# Mutating a minibinder against a class IV adenylate cyclase

The target is a bacterial class IV adenylate cyclase: MTNIEIKARYENAARAEENLNALGAGLAGTFHQKDTYFNVDDGRLKLRELGTDEGHLIFYKREDLAGPKRSDYEIAKTEDPEALRDILSKIHGTWVEVEKTRQVWLWENVRIHLDDVKGLGQFVELEAVTEEKGIEESHQRVETLMRALEITSDQLVEGSYGDIVAAIA

The starting binder has 69 residues: SEFAELLEELEDILKNSKDQEQIALAQYLLRRIRKAKEANGGEVSEEDEERFIRTFREFNEKGLGEDID

A model of the two together, with the target as the first chain:
Amino acid sequence: MTNIEIKARYENAARAEENLNALGAGLAGTFHQKDTYFNVDDGRLKLRELGTDEGHLIFYKREDLAGPKRSDYEIAKTEDPEALRDILSKIHGTWVEVEKTRQVWLWENVRIHLDDVKGLGQFVELEAVTEEKGIEESHQRVETLMRALEITSDQLVEGSYGDIVAAIA
Amino acid sequence: SEFAELLEELEDILKNSKDQEQIALAQYLLRRIRKAKEANGGEVSEEDEERFIRTFREFNEKGLGEDID
């Protein structure tokens, strides 16, 4: 699975919602997420807990670019995230946890996250989930959303939430 | 048809899925499909059918991507 994605600091969720509504985007849901990052030699391995019985184990790598970039990932689902967290913590150790409330909006093939990240503040993420043949179109859609949301390059963030949390600890 | 298969899958997700994000996607698509039917005399156009199938395929497969730059 391949994504084209950006992350930006964004302090006015109400303005984001207004602009998203004007584009015809729709709110799909609001979720609470607790992400635990495990120590691995290559890439990123995290467990996302969406509740006591819902977890996603996510492995990913990403391009190191300032603007829209590709992120390659694999996901395995679990109904026992607590046990999996304990097992992986014992094997690898953890280096950071990130907790957030996420609104998910959808526009075309783009998933739009309005995030309130505990301890870090507010962010917008644009994530075009695509097959390889649709990559250029997905780049263009992400750029369209950046313009509509008035996201400028000085708002762009290169690291994961995990990287950001770890840097201030 | 591929669209009929989509509708069956969305209903199955609503009945059986434990994945909150998958359920939310199914609810979203069913709302959009309902609106498209209302706008087009009770039918979904071929163009809209293809669009809904594409949206499901792109967002449902293997779950969510990573939220990093």
């Amino acid at each position: 699975m391949t994504n084209i994605e950006i992350k930006a600091r964004y302090e006015n969720a109400a303005r984001a919602e207004e602009n998203l509504n004007a584009l015809g985007a729709g709110l799909a849901g609001t979720f609470h997420q607790k992400d635990t990052y495990f120590n691995v030699d290559d890439g990123r391995l995290k467990l996302r807990e969406l509740g006591t019985d819902e977890g996603h184990l996510i492995f990913y790598k990403r391009e190191d670019l300032a603007g829209p970039k590709r992120s390659d990932y694999e996901i395995a689902k679990t109904e026992d995230p607590e046990a999996l967290r304990d097992i992986l913590s014992k094997i690898h150790g953890t280096w950071v946890e990130v907790e957030k409330t996420r609104q998910v909006w959808l526009w075309e093939n783009v998933r739009i996250h309005l995030d309130d990240v505990k301890g870090l503040g507010q962010f917008v993420e644009l994530e075009a989930v695509t097959e390889e043949k649709g990559i250029e179109e997905s780049h263009q859609r992400v750029e369209t959303l950046m313009r509509a949301l008035e996201i400028t390059s000085d708002q762009l963030v290169e690291g994961s939430y995990g990287d950001i949390v770890a840097a201030i600890a | 048809s591929e669209f009929a298969e989509l509708l069956e899958e969305l209903e199955d997700i609503l009945k059986n899925s434990k994945d909150q994000e998958q359920i939310a996607l199914a609810q979203y698509l069913l709302r959009r499909i309902r609106k498209a039917k209302e706008a087009n005399g009770g039918e979904v156009s071929e163009e809209d059918e293809e669009r809904f199938i594409r949206t499901f395929r792109e967002f449902n497969e293997k779950g969510l991507g990573e939220d990093i730059d």

The site lies mostly on the target's strands. Binder helices 2 and 3 cover a patch around target A28, F31 and L106, while the binder's C-terminal tail reaches a charged region around target R48, R62 and R102. All structures and binding effects here are computed, not measured. Each step mutates the baseline, the best design so far.

1. A24F enlarges a helix 2 alanine that rests on target F31. Relative to the baseline, it is predicted to be detrimental to binding. The ring adds contacts with target A28 and G29, but the binder shifts and its Q20 loses a hydrogen bond to the backbone of target L50. The bulk probably disturbs more than it adds.

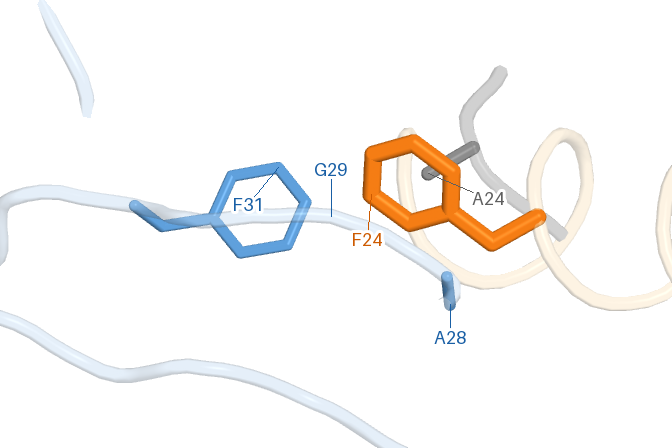
A24F is shown with the old side chain gray, the new one orange, and target A28, G29 and F31 blue. In every panel, a dashed line is a polar contact in that particular model; the text counts only contacts that most of the models share.

2. R54K exchanges positive side chains at a helix 3 position with no lasting target contact. The prediction is essentially no change in affinity, and the baseline stays. Lysine also fails to engage the target, which likely explains the tie.

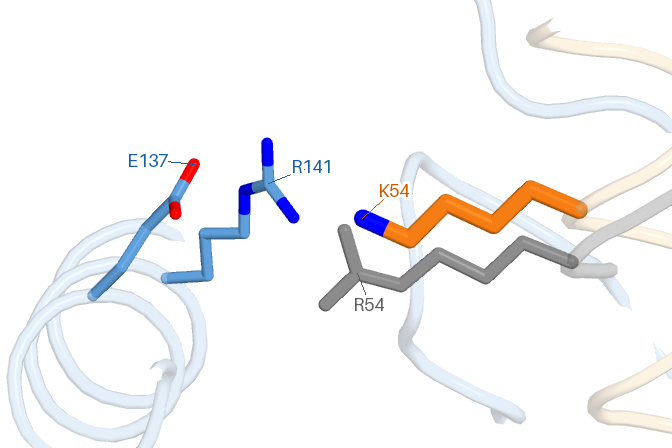
R54K is shown with target E137 and R141.

3. Here A24Y+E66S is examined, changing the alanine on target F31 and a tail glutamate that grazes target N3 and E127. Predicted binding is about the same, and neither mutation is kept. Y24 lies along target A28 to F31 and hydrogen-bonds to the backbone of target T30, while S66 meets target I75. Binder Q20 loses hydrogen bonds to target L50 and E54, so gains and losses may cancel.

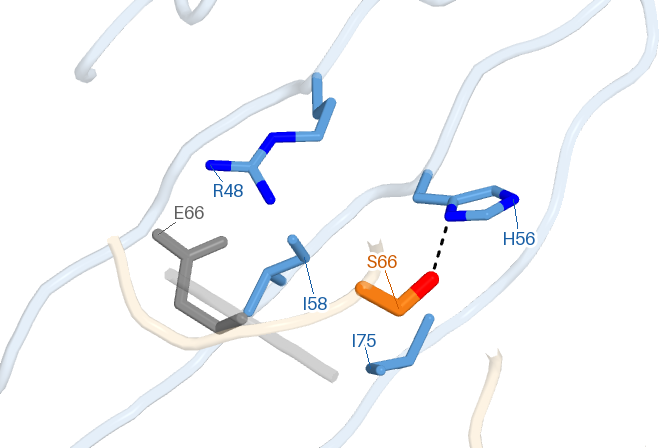
E66S is shown with target R48, H56, I58 and I75, the old binder overlaid on the new pose.

4. G65I adds a branched side chain where the tail brushes target R48 and R111. Of the two designs, the better predicted binder is the baseline. I65 reaches target F31 and L50 and its backbone bonds to target R48, but contacts with target M1, G24 and R62 disappear elsewhere. Glycine may permit a tail shape that isoleucine resists.

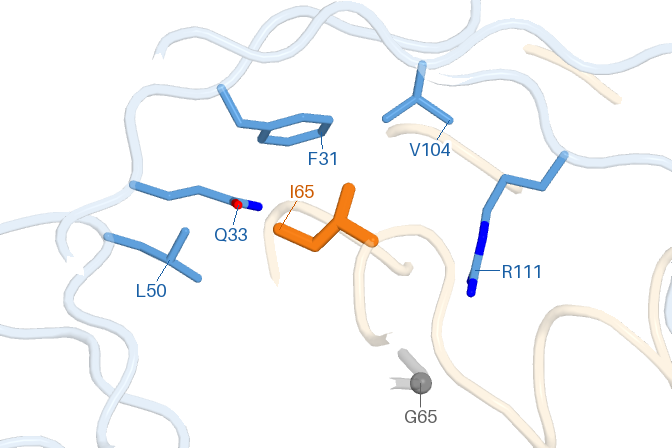
G65I is shown with target F31, Q33 and L50, the old binder overlaid on the new pose.

5. K18D+G65I pairs that mutation with a charge reversal at a loop lysine just touching target E54. The pair is likely detrimental to binding. Neither new residue holds a contact, the binder shifts, and its D19 loses a salt bridge to target K77. Losing G65 is again a plausible cause, although K18D may contribute.

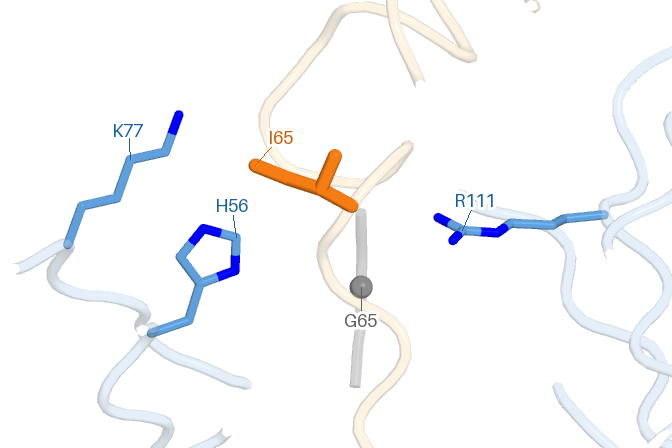
G65I is shown with target H56, K77 and R111, the old binder overlaid on the new pose.

6. E58R reverses the charge of a helix 3 residue in marginal contact with target N109. The variant shows a computed gain in affinity and becomes the baseline. R58 lies against target N109 and V129, probably helped by its greater reach. Elsewhere, binder E21 gains contact with target L50 and binder K62 with target Y73, though binder R32 loses its bond to target G24.

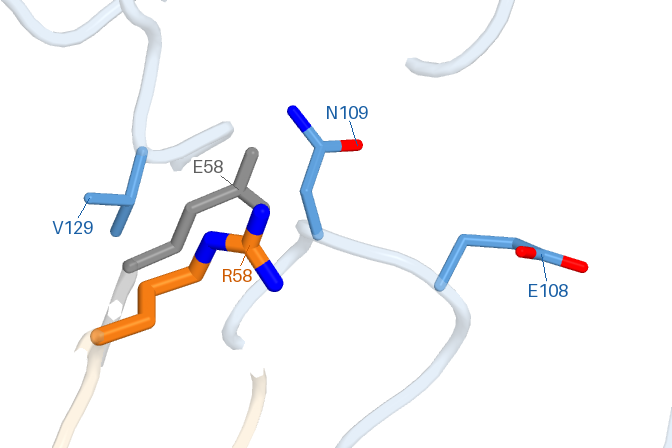
E58R is shown with target E108, N109 and V129.

7. Next comes Y28E+D69L. In helix 2, Y28 covers target G26, L27, A28 and L106, while terminal D69 forms a salt bridge with target K7 and hydrogen bonds with target Y37 and Y161. Predicted binding is greatly diminished. No reliable pose emerges, so the new contacts are unknown. Putting a charge on a nonpolar patch and removing one from a polar network could each be costly.

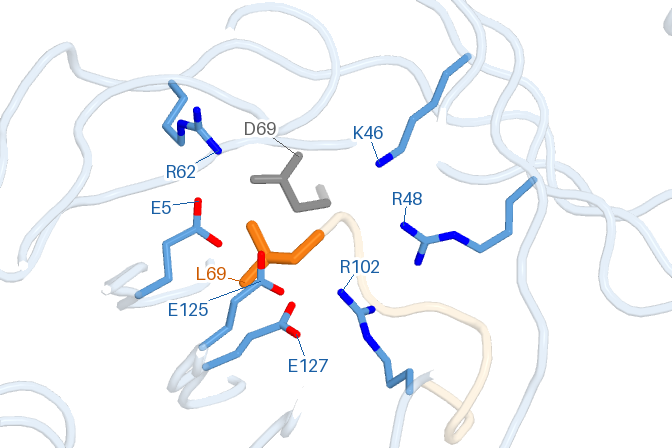
D69L is shown with target K46, R48, R62 and R102.

8. Y28F+K62S+E66G removes the hydroxyl from that tyrosine and trims two tail residues. K62 touches target M1, Y73 and I75 and pairs with target E74, while E66 touches target I75 and pairs with target R48. Of the two designs, the variant is expected to bind better, and it becomes the baseline. F28 retains the ring's contacts, S62 hydrogen-bonds to target R111, and the G66 backbone bonds to target R48. Binder D67 trades salt bridges with target R48 and R102 for contacts with target N3 and Y73. The tail may settle more comfortably, but no single mutation can be credited.

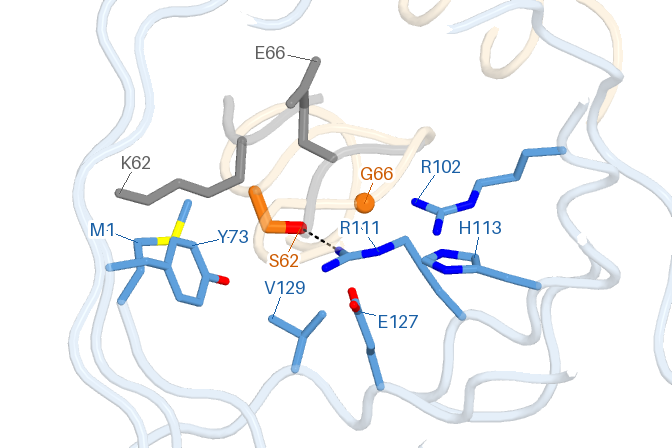
E66G and K62S are shown with target M1, Y73, R102, R111 and V129.

9. R58E+F59Q alters two helix 3 residues on target N109 and V129, with F59 also touching target L106, V110 and R111. The pair is likely neutral for binding and is not kept. E58 makes only glancing contact, while Q59 stays on target L106 and hydrogen-bonds to target R111. Given step 6, that bond may compensate for losing the arginine.

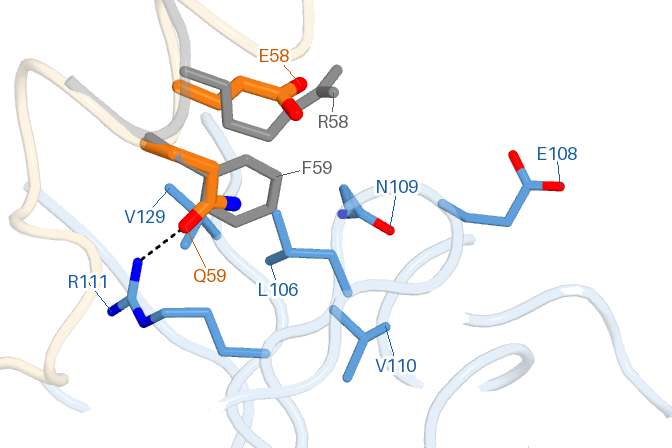
F59Q and R58E are shown with target L106, N109, R111 and V129.

10. F28I+G66K replaces the ring over target G26 to A28 and L106, along with the glycine bonded to target R48. The computed result is a large loss in affinity, with no dependable pose. Isoleucine may fit the patch less well than a flat ring, and lysine may be repelled by nearby target arginines.

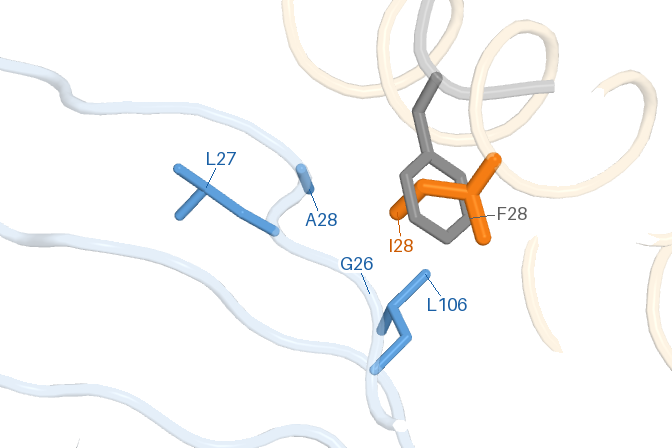
F28I is shown with target G26, L27, A28 and L106.

11. Here A24Y+S62F+L64V is examined. A24 touches target F31, S62 bonds to target R111, and L64 in the tail sits among target A28, F31, V104 and L106. Modelled binding is sharply diminished. Y24 adds target A28 and G29, and F62 finds target M1 and I75 but gives up serine's bond. V64 falls short of target V104, and binder Q20 and G65 lose hydrogen bonds. Since A24Y is tolerated in step 3, suspicion leans toward the tail mutations, though neither is isolated.

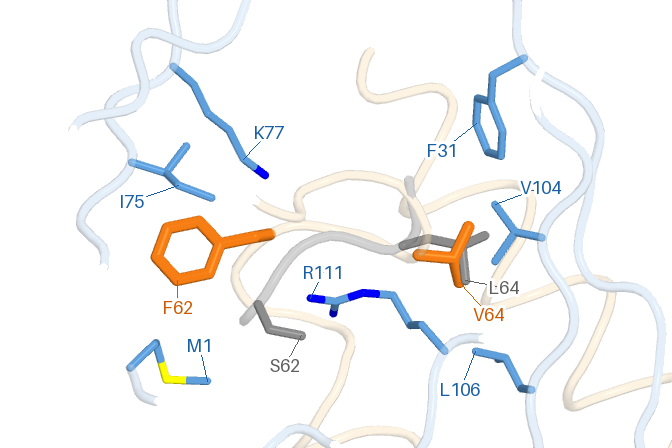
L64V and S62F are shown with target M1, F31, I75, V104 and L106.

12. Q20R+G63Y changes a helix 2 glutamine bonded to target L50 and E54, and a tail glycine whose backbone bonds to target R111. Neither design is predicted to bind better, so the baseline stays. R20 forms salt bridges with target D53 and E54, but Y63 holds no contact and binder L64 leaves target A28, F31 and V104. Favorable charge pairing may offset a disturbed tail.

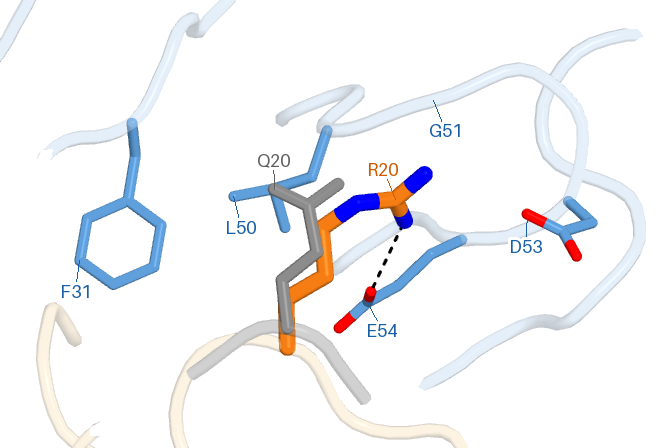
Q20R is shown with target F31, L50, D53 and E54.

13. L25A+L64V+D67M shortens a helix 2 leucine grazing target L106 and the tail leucine that reaches target V104. It also replaces an aspartate that touches target Y73 and I75 and pairs with target R111. The combination is predicted to be strongly detrimental to binding. Without a trustworthy pose, contacts cannot explain this, but L64V is shared with the large loss in step 11.

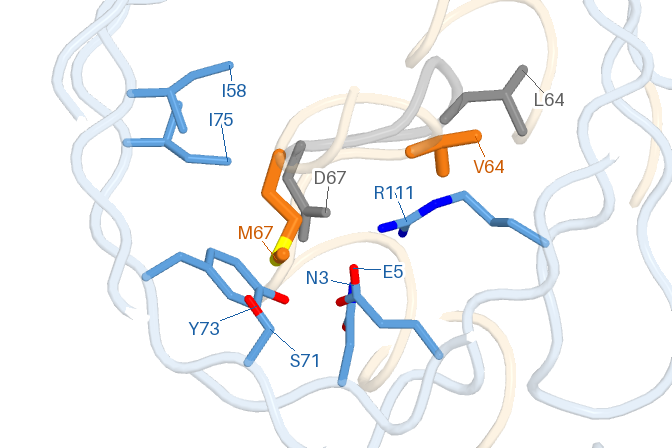
D67M and L64V are shown with target N3, E5, Y73, I75 and R111.

14. I68F enlarges a tail residue lying against target E5, Y60, R62, S71 and Y73. Computed affinity is essentially unchanged, and isoleucine stays. F68 keeps the first three partners, adds target E127, and moves its backbone bond from target K46 to target R102. The site seems to accommodate either hydrophobic shape.

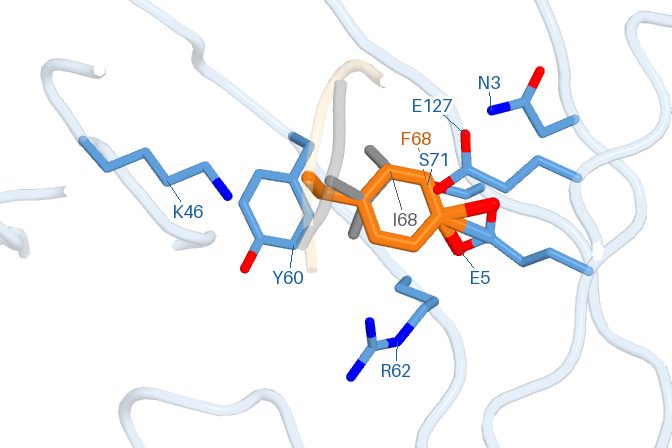
I68F is shown with target E5, K46, Y60, R62 and E127.

15. Now consider S62K+D67V. Both original residues engage target R111, and D67 also bonds to target N3 and Y73 while lying near the negative charges of target E5 and E127. Predicted binding is enhanced, and the variant becomes the baseline. K62 returns to target M1, Y73 and I75. V67 rests on the latter two, and its backbone bonds to target K46. Relief of charge repulsion is a plausible reason, although the lysine's share cannot be separated.

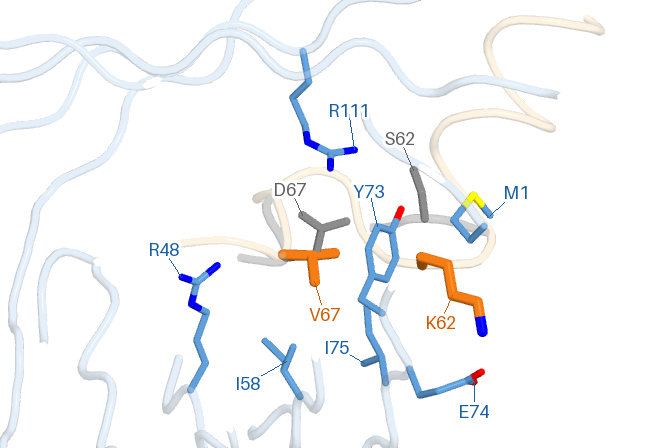
D67V and S62K are shown with target M1, Y73, I75 and R111.

16. T55A+L64W trims a helix 3 threonine skimming target L106 and enlarges the leucine among target A28, F31, V104 and L106. The better predicted binder is the baseline. A55 holds no contact, and W64 retains only target A28 and V104. Despite new helix 2 contacts with target L50, binder G65 loses backbone bonds to target Q33 and R102, suggesting that tryptophan displaces the tail.

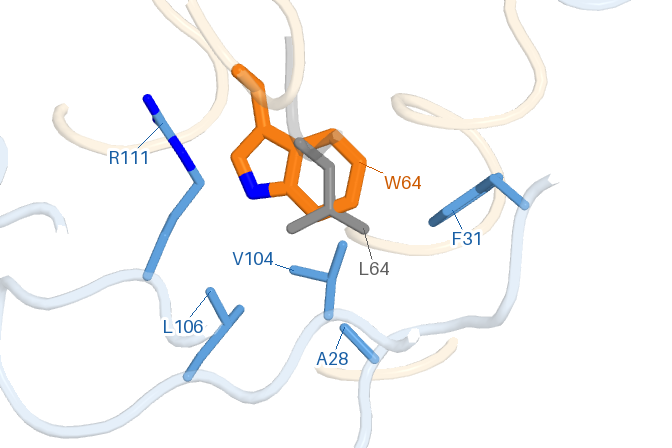
L64W is shown with target A28, F31, V104 and L106.

The best design comes from step 15 and is predicted to bind far better than the start. It carries Y28F+E58R+E66G+D67V: SEFAELLEELEDILKNSKDQEQIALAQFLLRRIRKAKEANGGEVSEEDEERFIRTFRRFNEKGLGGVID

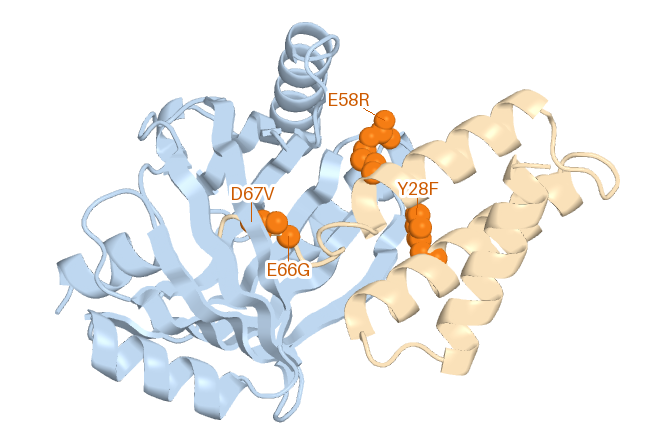
The final complex is shown with the target pale blue, the binder pale orange, and side chains that differ from the start as orange spheres.

On the binder's helices, the predictions favor an aromatic ring at position 28 over target G26 to A28 and L106, and arginine at 58 beside F59, against target N109 and V129. Alanine suffices at binder position 24, where larger rings coincide with lost hydrogen bonds from binder Q20.

In the binder's tail, they favor leucine at 64, glycines at 65 and 66 whose backbones bond to target R48, and hydrophobic residues at 67 and 68. Binder K62 and V67 together cover target Y73 and I75, while binder D69 pairs with target K7 and R62. The predictions argue against phenylalanine at 24 and isoleucine at 65. On the less direct evidence of combined mutations, they also discourage resizing L64, losing the ring at 28, placing lysine at 66 and removing the acidic side chain at 69.